User: I have a starting minibinder of 69 residues and its target, a BlaI/MecI/CopY family transcriptional regulator from Eubacteriales, possibly just one domain of it.
Target sequence: MLKKTITPIEKKVMMSIWCTDHPMALAELVQTVNNRYGTDWKPQTISTYLAKLVVKKYLRFERAGRVFLYYPEVTQEEFTIHELKDFFEYYDTFNGEDFLNALQESGKLTPEDLAEIKQFLDSSEK
Starting binder: SEEELKREAEKALVDVLLLDPEYFAGLQDPEYRRVLDRIMEAYGRGDYERVYRLSKELERMVREAMRRQ

Predicted structure:
Amino acid sequence: MLKKTITPIEKKVMMSIWCTDHPMALAELVQTVNNRYGTDWKPQTISTYLAKLVVKKYLRFERAGRVFLYYPEVTQEEFTIHELKDFFEYYDTFNGEDFLNALQESGKLTPEDLAEIKQFLDSSEK
Amino acid sequence: SEEELKREAEKALVDVLLLDPEYFAGLQDPEYRRVLDRIMEAYGRGDYERVYRLSKELERMVREAMRRQ
Repeated sequence: MLKKTITPIEKKVMMSIWCTDHPMALAELVQTVNNRYGTDWKPQTISTYLAKLVVKKYLRFERAGRVFLYYPEVTQEEFTIHELKDFFEYYDTFNGEDFLNALQESGKLTPEDLAEIKQFLDSSEK
Repeated sequence: SEEELKREAEKALVDVLLLDPEYFAGLQDPEYRRVLDRIMEAYGRGDYERVYRLSKELERMVREAMRRQ
């Protein structure tokens, strides 16, 4: 799931999808995003960002009768790990290994996530 | 001790980084980016008290933005 960078607006759309427990069609997506962020974005605006997210492989859609339902192809956890790797890569002047205990103690990462971060940091020290 | 201060500073930084995936939209937001740059500059020179303080400040900024939603 290595992925193209998404914009701040695209992140808000993804966050709305991740925090909803069912796939949504455009009409519900517009309402969910606007309610979450206190905005008044129009359906064509949201539709444009959905199309970009499909091209970037963050979403897929399936036809359900007369509408399309959108499904995440990148989980919130996968996105968080990707953002952590970007952070470590961007700020490459610190020893990421010093943070592994803090990451583990946070309780927000699985052992698999921690191992992925450790492997990434080990390969970056080269 | 300095080692305890370093550990507390690193924990504060990790806590804000993991607070919410939408926070990382802040790397594209100049205001949050500017604070994070200052945190990492302080970290590089071992100024862990400043790392701690700025990480807590960034956490307050993010939480305040989250509450207004």
How does the binder sit before anything is changed?

Expert: It is modelled as three helices, with the first lying along the target's 98–109 stretch. There the binder's L13 and V14 pack against target F99, V14 also reaches A102 and L103, and L17 meets F87. Charges surround this greasy strip: binder K6 pairs with target D98 and R7 with E105, while binder E10 sits near D98 with the same negative charge. In the loop after helix 1, E22 pairs with target K12 and hydrogen-bonds to Y37. On helix 2, F24 packs on E83 and L84, and Q28 reaches the P8 region. On helix 3, L36 and M40 pack on F87 and Y91, D37 hydrogen-bonds to Y91, and Y43 packs on F94 and F99. All of this is computed: the structures are models, and each effect on binding is a calculated judgement of the interface, not a laboratory result.

User: Start with a mutant carrying K6E, L36I and D37E. In the reference, K6 pairs with target D98, L36 packs on F87 and Y91, and D37 hydrogen-bonds to Y91. Are these changes harmful or helpful?

Expert: Harmful, apparently, and by a large margin in the predictions. The reference stays as it was. The model finds no placement it trusts, so there are no new contacts to read. One likely contributor is charge: glutamate at 6 would face D98 with a matching negative charge. The three changes came together, though, so their shares can't be separated.

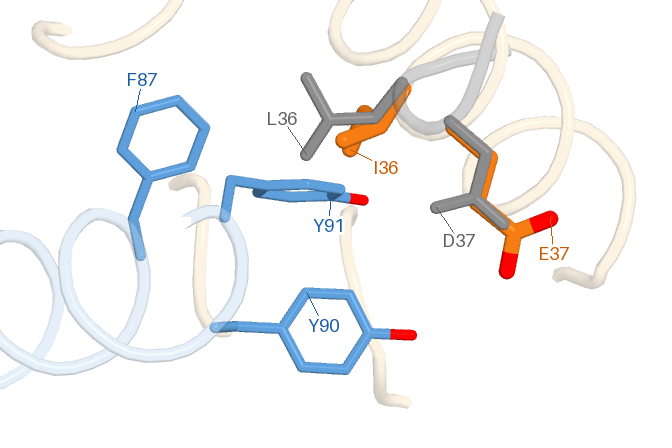
Close-up of L36I and D37E laid onto the earlier design's pose, with the old side chains gray, the new ones orange and target residues F87, Y90 and Y91 blue. Each close-up shows one of several predicted models, with close polar atoms joined by dashes; a bond that most other predictions lack is treated as absent in the text.

User: Next, Q28M, D37E and Y43M together. Q28's side chain hydrogen-bonds to the backbone of target I6 and packs on P8, D37 bonds to Y91, and Y43 packs on F94 and F99. Does this mutant confer improved recognition of the target?

Expert: No, predicted recognition worsens greatly, and the reference is kept. Again no reliable pose emerges. Methionine can't replace the hydrogen bond of Q28, nor the aromatic ring of Y43, which may matter here. Which change does the damage remains open.

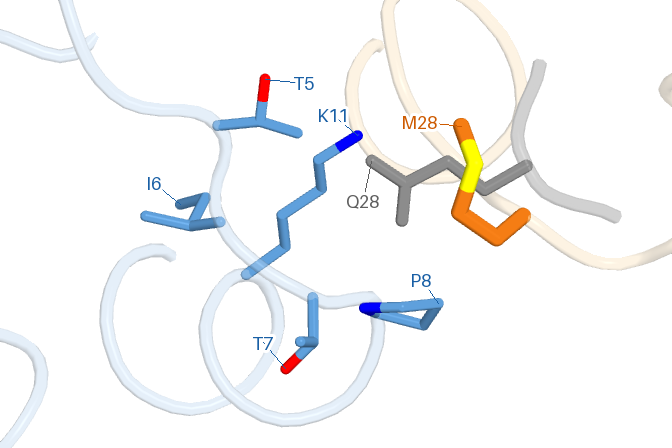
Close-up of Q28M, with target residues T5, I6, T7, P8 and K11.

User: Now a single change, L13M, in the middle of helix 1, where L13 packs on target F99. Could it weaken the interaction with the target?

Expert: Yes, it likely weakens it, according to the predictions, so leucine stays. This loss belongs to L13M alone. The model is not confident where the mutant docks, so the new contacts are unknown. A plausible reason is shape: methionine is longer and more flexible than leucine, and may fit less neatly beside F99.

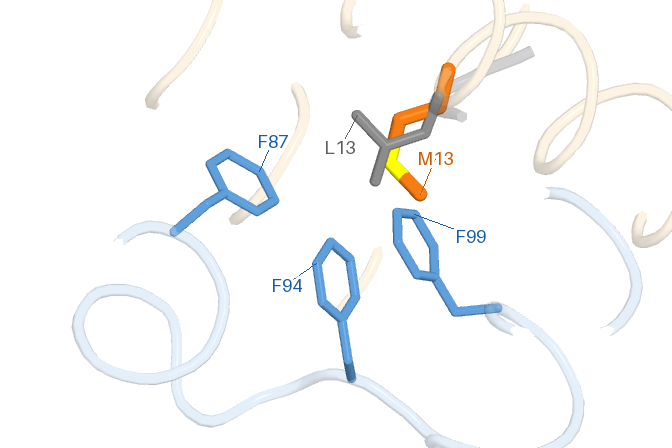
Close-up of L13M, with target residues F87, F94 and F99.

User: Back to position 6, this time alone: K6D, replacing the lysine that pairs with target D98. If you can, please tell me: does the binder become less sticky toward the target?

Expert: Yes, less sticky, by prediction, and the reference keeps its lysine. The pose is again unreliable. The simplest inference is that aspartate swaps an attraction to D98 for a repulsion between two negative charges.

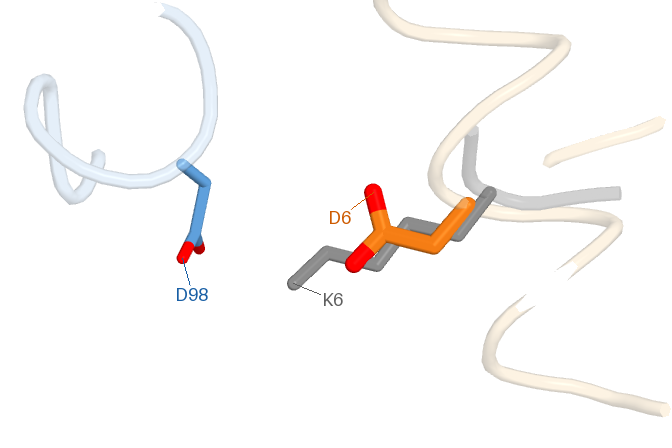
Close-up of K6D laid onto the earlier design's pose, with target residue D98.

User: What about K11Y? K11 is on helix 1 and only grazes target A102. Is the change harmful or helpful?

Expert: Neither, apparently: predicted binding stays about the same, and K11 is retained. The tyrosine does find partners, packing on target A102 and E105 and hydrogen-bonding to E105. Elsewhere, however, F24 no longer packs on E83, nor L36 on F87. The gains and losses may roughly cancel.

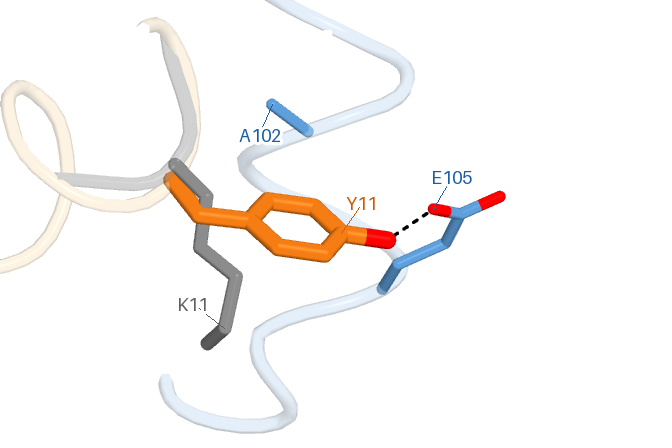
Close-up of K11Y, with target residues A102 and E105.

User: Take Q28L alone. Q28, on helix 2, bonds to the backbone of target I6 and packs on P8. Does Q28L confer improved recognition of the target?

Expert: No; predicted recognition is essentially unaffected, and the glutamine stays. Leucine can't make the hydrogen bond, and it has only slight contact with target P8, K11 and K12. Meanwhile, the backbone of binder L18 gains a hydrogen bond to K108, which might offset the loss.

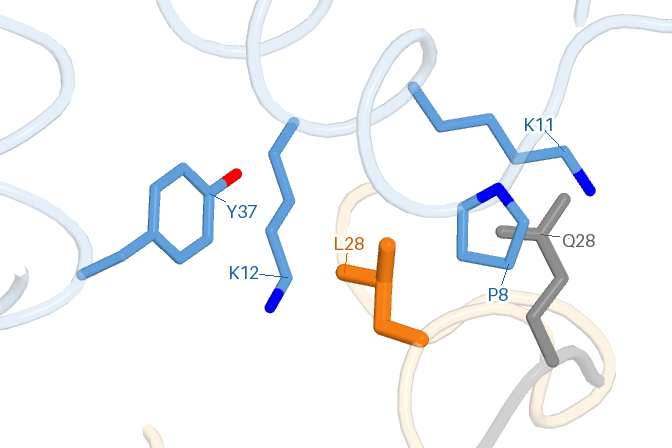
Close-up of Q28L with the old binder laid onto the new pose, and target residues P8, K11, K12 and Y37.

User: Now R7K, Q28D and G44A as one mutant. R7 pairs with target E105, Q28 has the contacts just described, and G44, on helix 3, has no steady contact. Could these changes weaken the interaction with the target?

Expert: Unlikely; together they are predicted to strengthen it. All three are carried forward into a new reference. D28 still packs on P8 and now forms a salt bridge with target K11, a sensible match of opposite charges. K7 only brushes E105, so the old salt bridge is lost, and A44 lightly touches T93. The D28 pairing is the clearest new contact, but the gain can't be assigned to it alone.

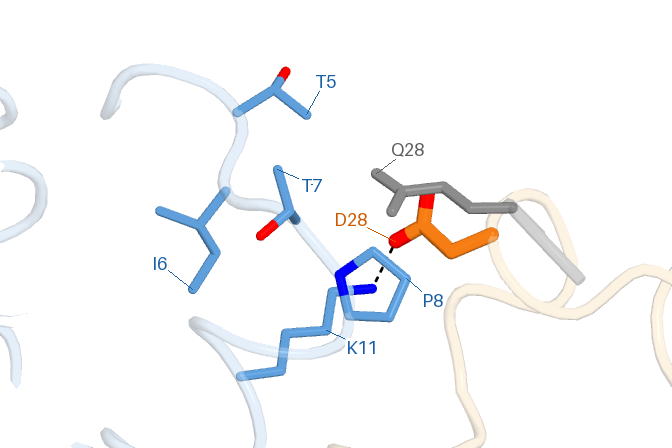
Close-up of Q28D, with target residues T5, I6, T7, P8 and K11.

User: From that reference, try F24Y, A25E and A44H. F24 packs on target E83, L84 and F87, A25 lies lightly near K11 and E83, and A44 grazes T93. If you can, please tell me: does the binder become less sticky toward the target?

Expert: Yes, less sticky, the predictions say, so none of the three is kept. Y24 retains only a faint touch on E83. E25 packs on P8 and K11, while D28 loses its salt bridge with K11 and E22 loses its own with K12. H44 makes only light contact with Y91 and D92. L17, D20 and E22 pick up some packing, evidently not enough. The weaker packing at 24 may contribute, since tyrosine adds a polar group where phenylalanine met a largely greasy patch.

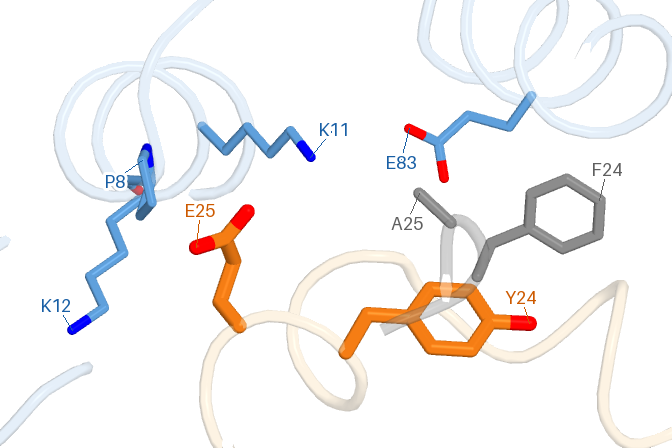
Close-up of F24Y and A25E with the old binder laid onto the new pose, and target residues P8, K11, K12 and E83.

User: Two prolines next: L18P in helix 1 and M40P in helix 3. L18 packs on target L84 and K108, and M40 on F87, Y91 and F94. Are they harmful or helpful?

Expert: Harmful, apparently; binding is predicted to be worse, and the reference stands. The binder is modelled in a different place altogether, with P18 against target T48 and P40 against F61, E62 and F68. Proline tends to disrupt helices, which probably explains why the original arrangement is lost, though the pair doesn't show which proline matters more.

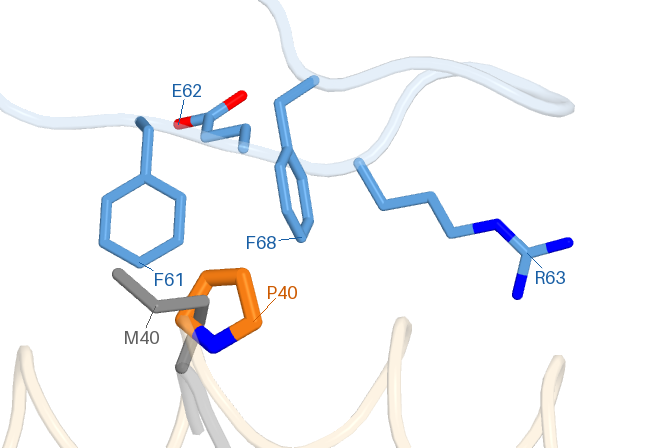
Close-up of M40P with the old binder laid onto the new pose, and target residues F61, E62, R63 and F68.

User: Consider V14F, D15S and L36Y. V14 packs on target F99, A102 and L103, D15 forms a salt bridge with K108, and L36 packs on F87 and Y91. Does this mutant confer improved recognition of the target?

Expert: No, predicted recognition worsens greatly, and all three changes are dropped. No dependable pose is left to inspect. Two of the new side chains are much bulkier and the serine gives up a charge that matched K108, so crowding and a lost salt bridge are both possible causes, not separable here.

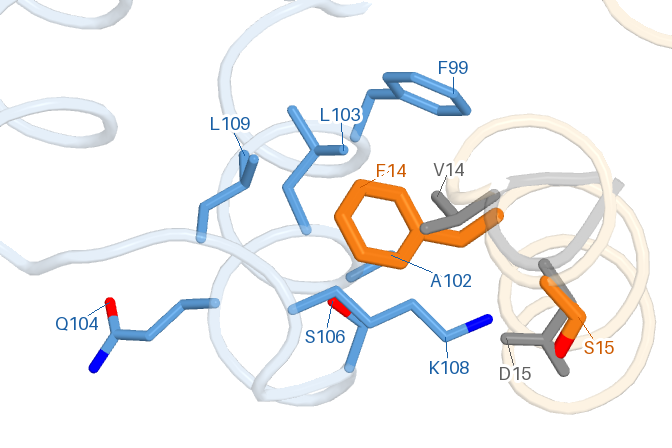
Close-up of V14F and D15S laid onto the earlier design's pose, with target residues F99, A102, L103, Q104, S106, K108 and L109.

User: E10V alone, then. E10 is on helix 1, its negative charge close to that of target D98. Could the change weaken the interaction with the target?

Expert: Unlikely; it is predicted to strengthen it, and E10V joins the reference. V10 now packs on D98 and F99. Binder Y43 also gains hydrogen bonds to D98 and to the backbone of N95, while L17 stops packing on F99 and M40 on F94. The likely reason is that valine removes a like-charge clash and offers a nonpolar surface to F99.

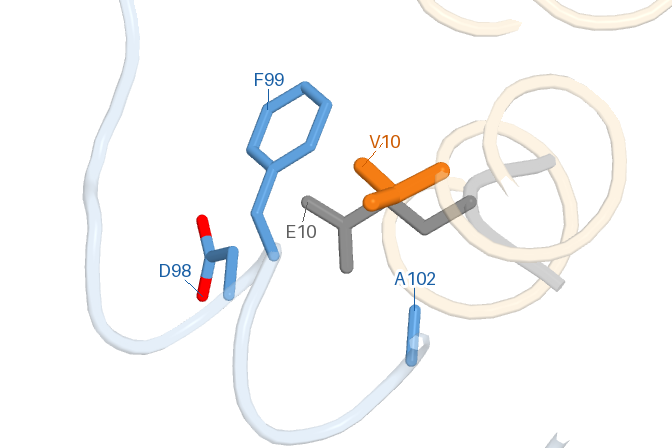
Close-up of E10V, with target residues D98, F99 and A102.

User: On the updated reference, L17F and L27K. L17 packs on target F87, and L27 barely meets D86. If you can, please tell me: does the binder become less sticky toward the target?

Expert: Yes, much less sticky in the predictions, so both leucines stay. F17 packs on target T80, L84 and F99, and K27 forms salt bridges with E83 and D86. Yet the whole pose shifts, and K6 and V10 lose their packing on D98 and F99. The larger ring at 17 may push the helix out of place, but the pairing with L27K leaves that unproven.

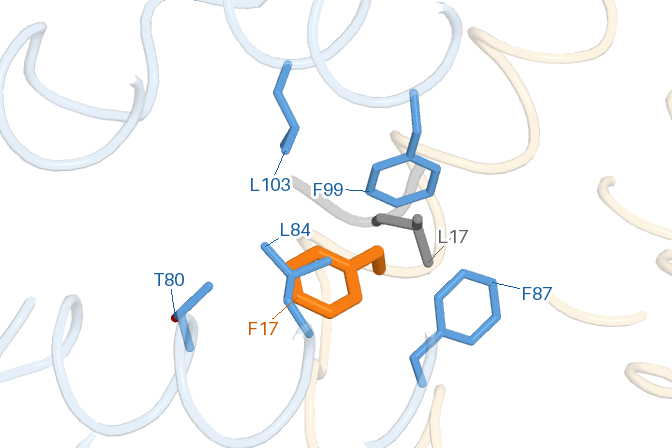
Close-up of L17F, with target residues T80, L84, F87, F99 and L103.

User: How about Y23G in the loop? Y23 only skims target K12. Is it harmful or helpful?

Expert: Neither, apparently; predicted binding is about the same, and the reference keeps Y23. G23 has no steady contact with the target. That fits a side chain that was contributing little to begin with.

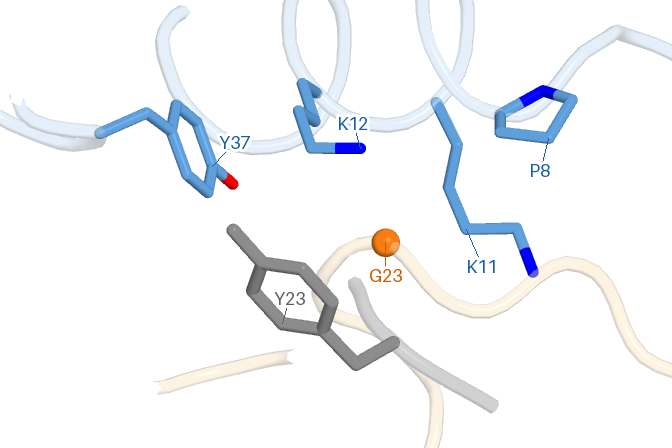
Close-up of Y23G, with target residues P8, K11, K12 and Y37.

User: Nearby, E22F with A25K. E22 packs on target M15 and Y37, forms a salt bridge with R36 and hydrogen-bonds to Y37, while A25 lies lightly against K11 and E83. Does the mutant confer improved recognition of the target?

Expert: No; recognition is predicted to be much the same, and neither change is adopted. F22 packs on K12 and Y37, and K25 has only a light touch on K11. M40 gains packing on F99 as P21 loses it on Q76. Aromatic packing on Y37 may compensate for the glutamate's lost polar contacts.

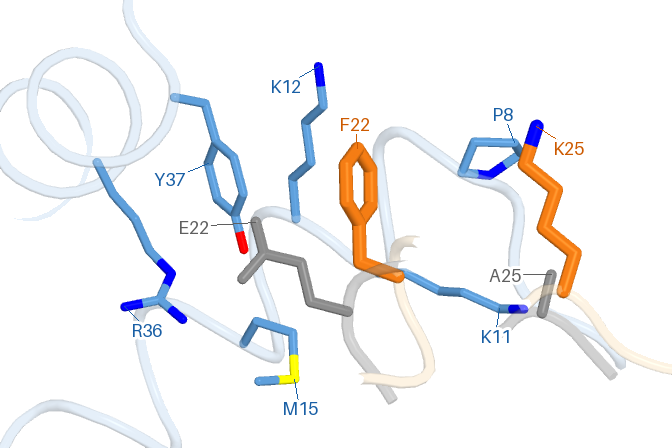
Close-up of E22F and A25K, with target residues P8, K11, K12, M15, R36 and Y37.

User: Now V14A and F24M. V14 packs on target F99, A102 and L103, and F24 rests lightly on E83 in this reference. Could they weaken the interaction with the target?

Expert: Yes, they likely weaken it, and the predicted drop is large. The reference is unchanged. A14 still packs on F99 and A102 but no longer on L103, and M24 packs on E83. L18 loses L84 and Y43 loses F99, though L13 and M40 now pack on F94. Alanine's smaller side chain may leave space unfilled, but F24M could share the blame.

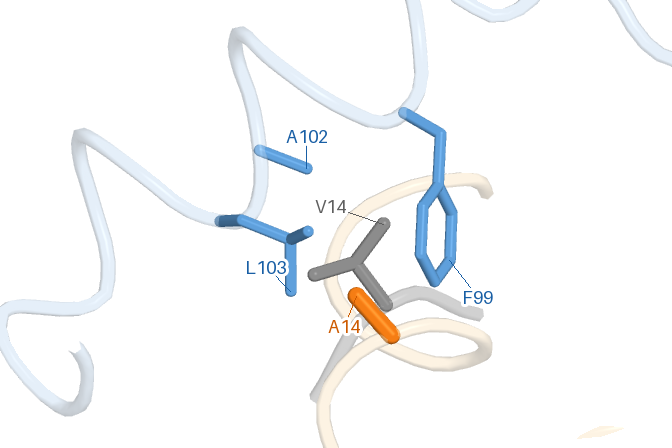
Close-up of V14A, with target residues F99, A102 and L103.

User: Y23G again, now with Y32H. Y23 grazes target K12, and Y32, on helix 3, has no steady contact. If you can, please tell me: does the binder become less sticky toward the target?

Expert: No, it becomes stickier, according to the predictions, and both changes enter the reference. Neither G23 nor H32 touches the target steadily. Elsewhere, the backbones of L18 and P21 gain hydrogen bonds to K108 and Q76, and D28 packs on K11, while L18 gives up packing on L103 and P21 on Q76. Since Y23G alone made no real difference, the gain depends on Y32H, either by itself or in combination. The direct contacts don't explain why.

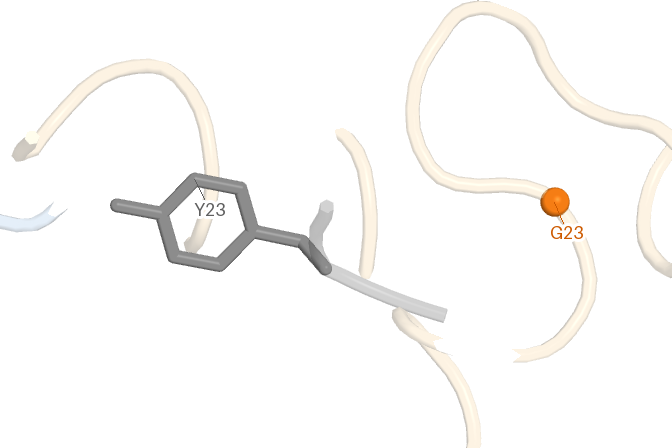
Close-up of Y23G with the old binder laid onto the new pose, where no target residue is close enough to be drawn.

User: And K11I with D37V? K11 just reaches target A102, and D37 hydrogen-bonds to Y91. Are these harmful or helpful?

Expert: Harmful, apparently, with a large predicted loss, so both are rejected. The model gives no trustworthy pose. Valine can't hydrogen-bond to Y91 through its side chain, which may be part of the problem, but K11I was changed at the same time.

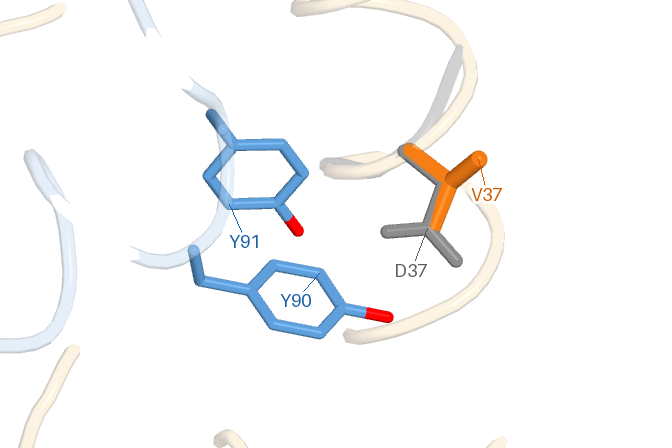
Close-up of D37V laid onto the earlier design's pose, with target residues Y90 and Y91.

User: Which design comes out best, and what does this target want from a binder?

Expert: The best is the reference after Y23G and Y32H. It differs from the start by R7K, E10V, Y23G, Q28D, Y32H and G44A, and is predicted to bind far better than the start.
Final binder: SEEELKKEAVKALVDVLLLDPEGFAGLDDPEHRRVLDRIMEAYARGDYERVYRLSKELERMVREAMRRQ

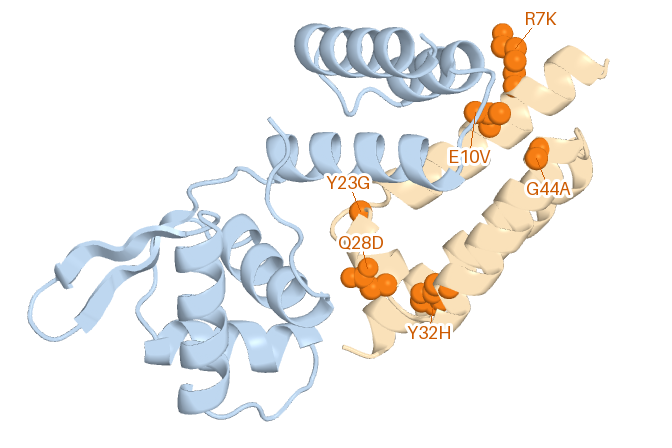
The whole final complex, with the target pale blue, the binder pale orange and the side chains that differ from the start shown as orange spheres.

The predictions favor a helix 1 that is greasy in the middle and positively charged where it meets target D98. Position 6 needs a lysine there: aspartate alone is worse, and glutamate appears in a failed group. Position 10 favors nonpolar valine over glutamate, the clearest single improvement. Position 13 favors leucine over methionine. Valine at 14 and leucine at 17 are best kept, with more doubt, because their replacements were tested only alongside other changes.

On helix 2, an acid at 28 suits target K11, though its benefit arrived with two other changes; leucine there is merely neutral. Phenylalanine at 24 looks worth keeping for its packing on E83, L84 and F87. On helix 3, L36 and M40 supply nonpolar packing on F87 and Y91, D37 a hydrogen bond to Y91, and Y43 an aromatic ring near F99. Every mutant altering one of these four fares worse, but always in company.

Some places are forgiving: K11Y and Y23G alone change little, as does E22F with A25K. What the predictions advise against is negative charge facing D98, proline within the helices, and resizing the side chains packed around F99. Y32H is a reminder that a helpful change may show no contact that accounts for it. Whether any of these designs truly binds remains unknown.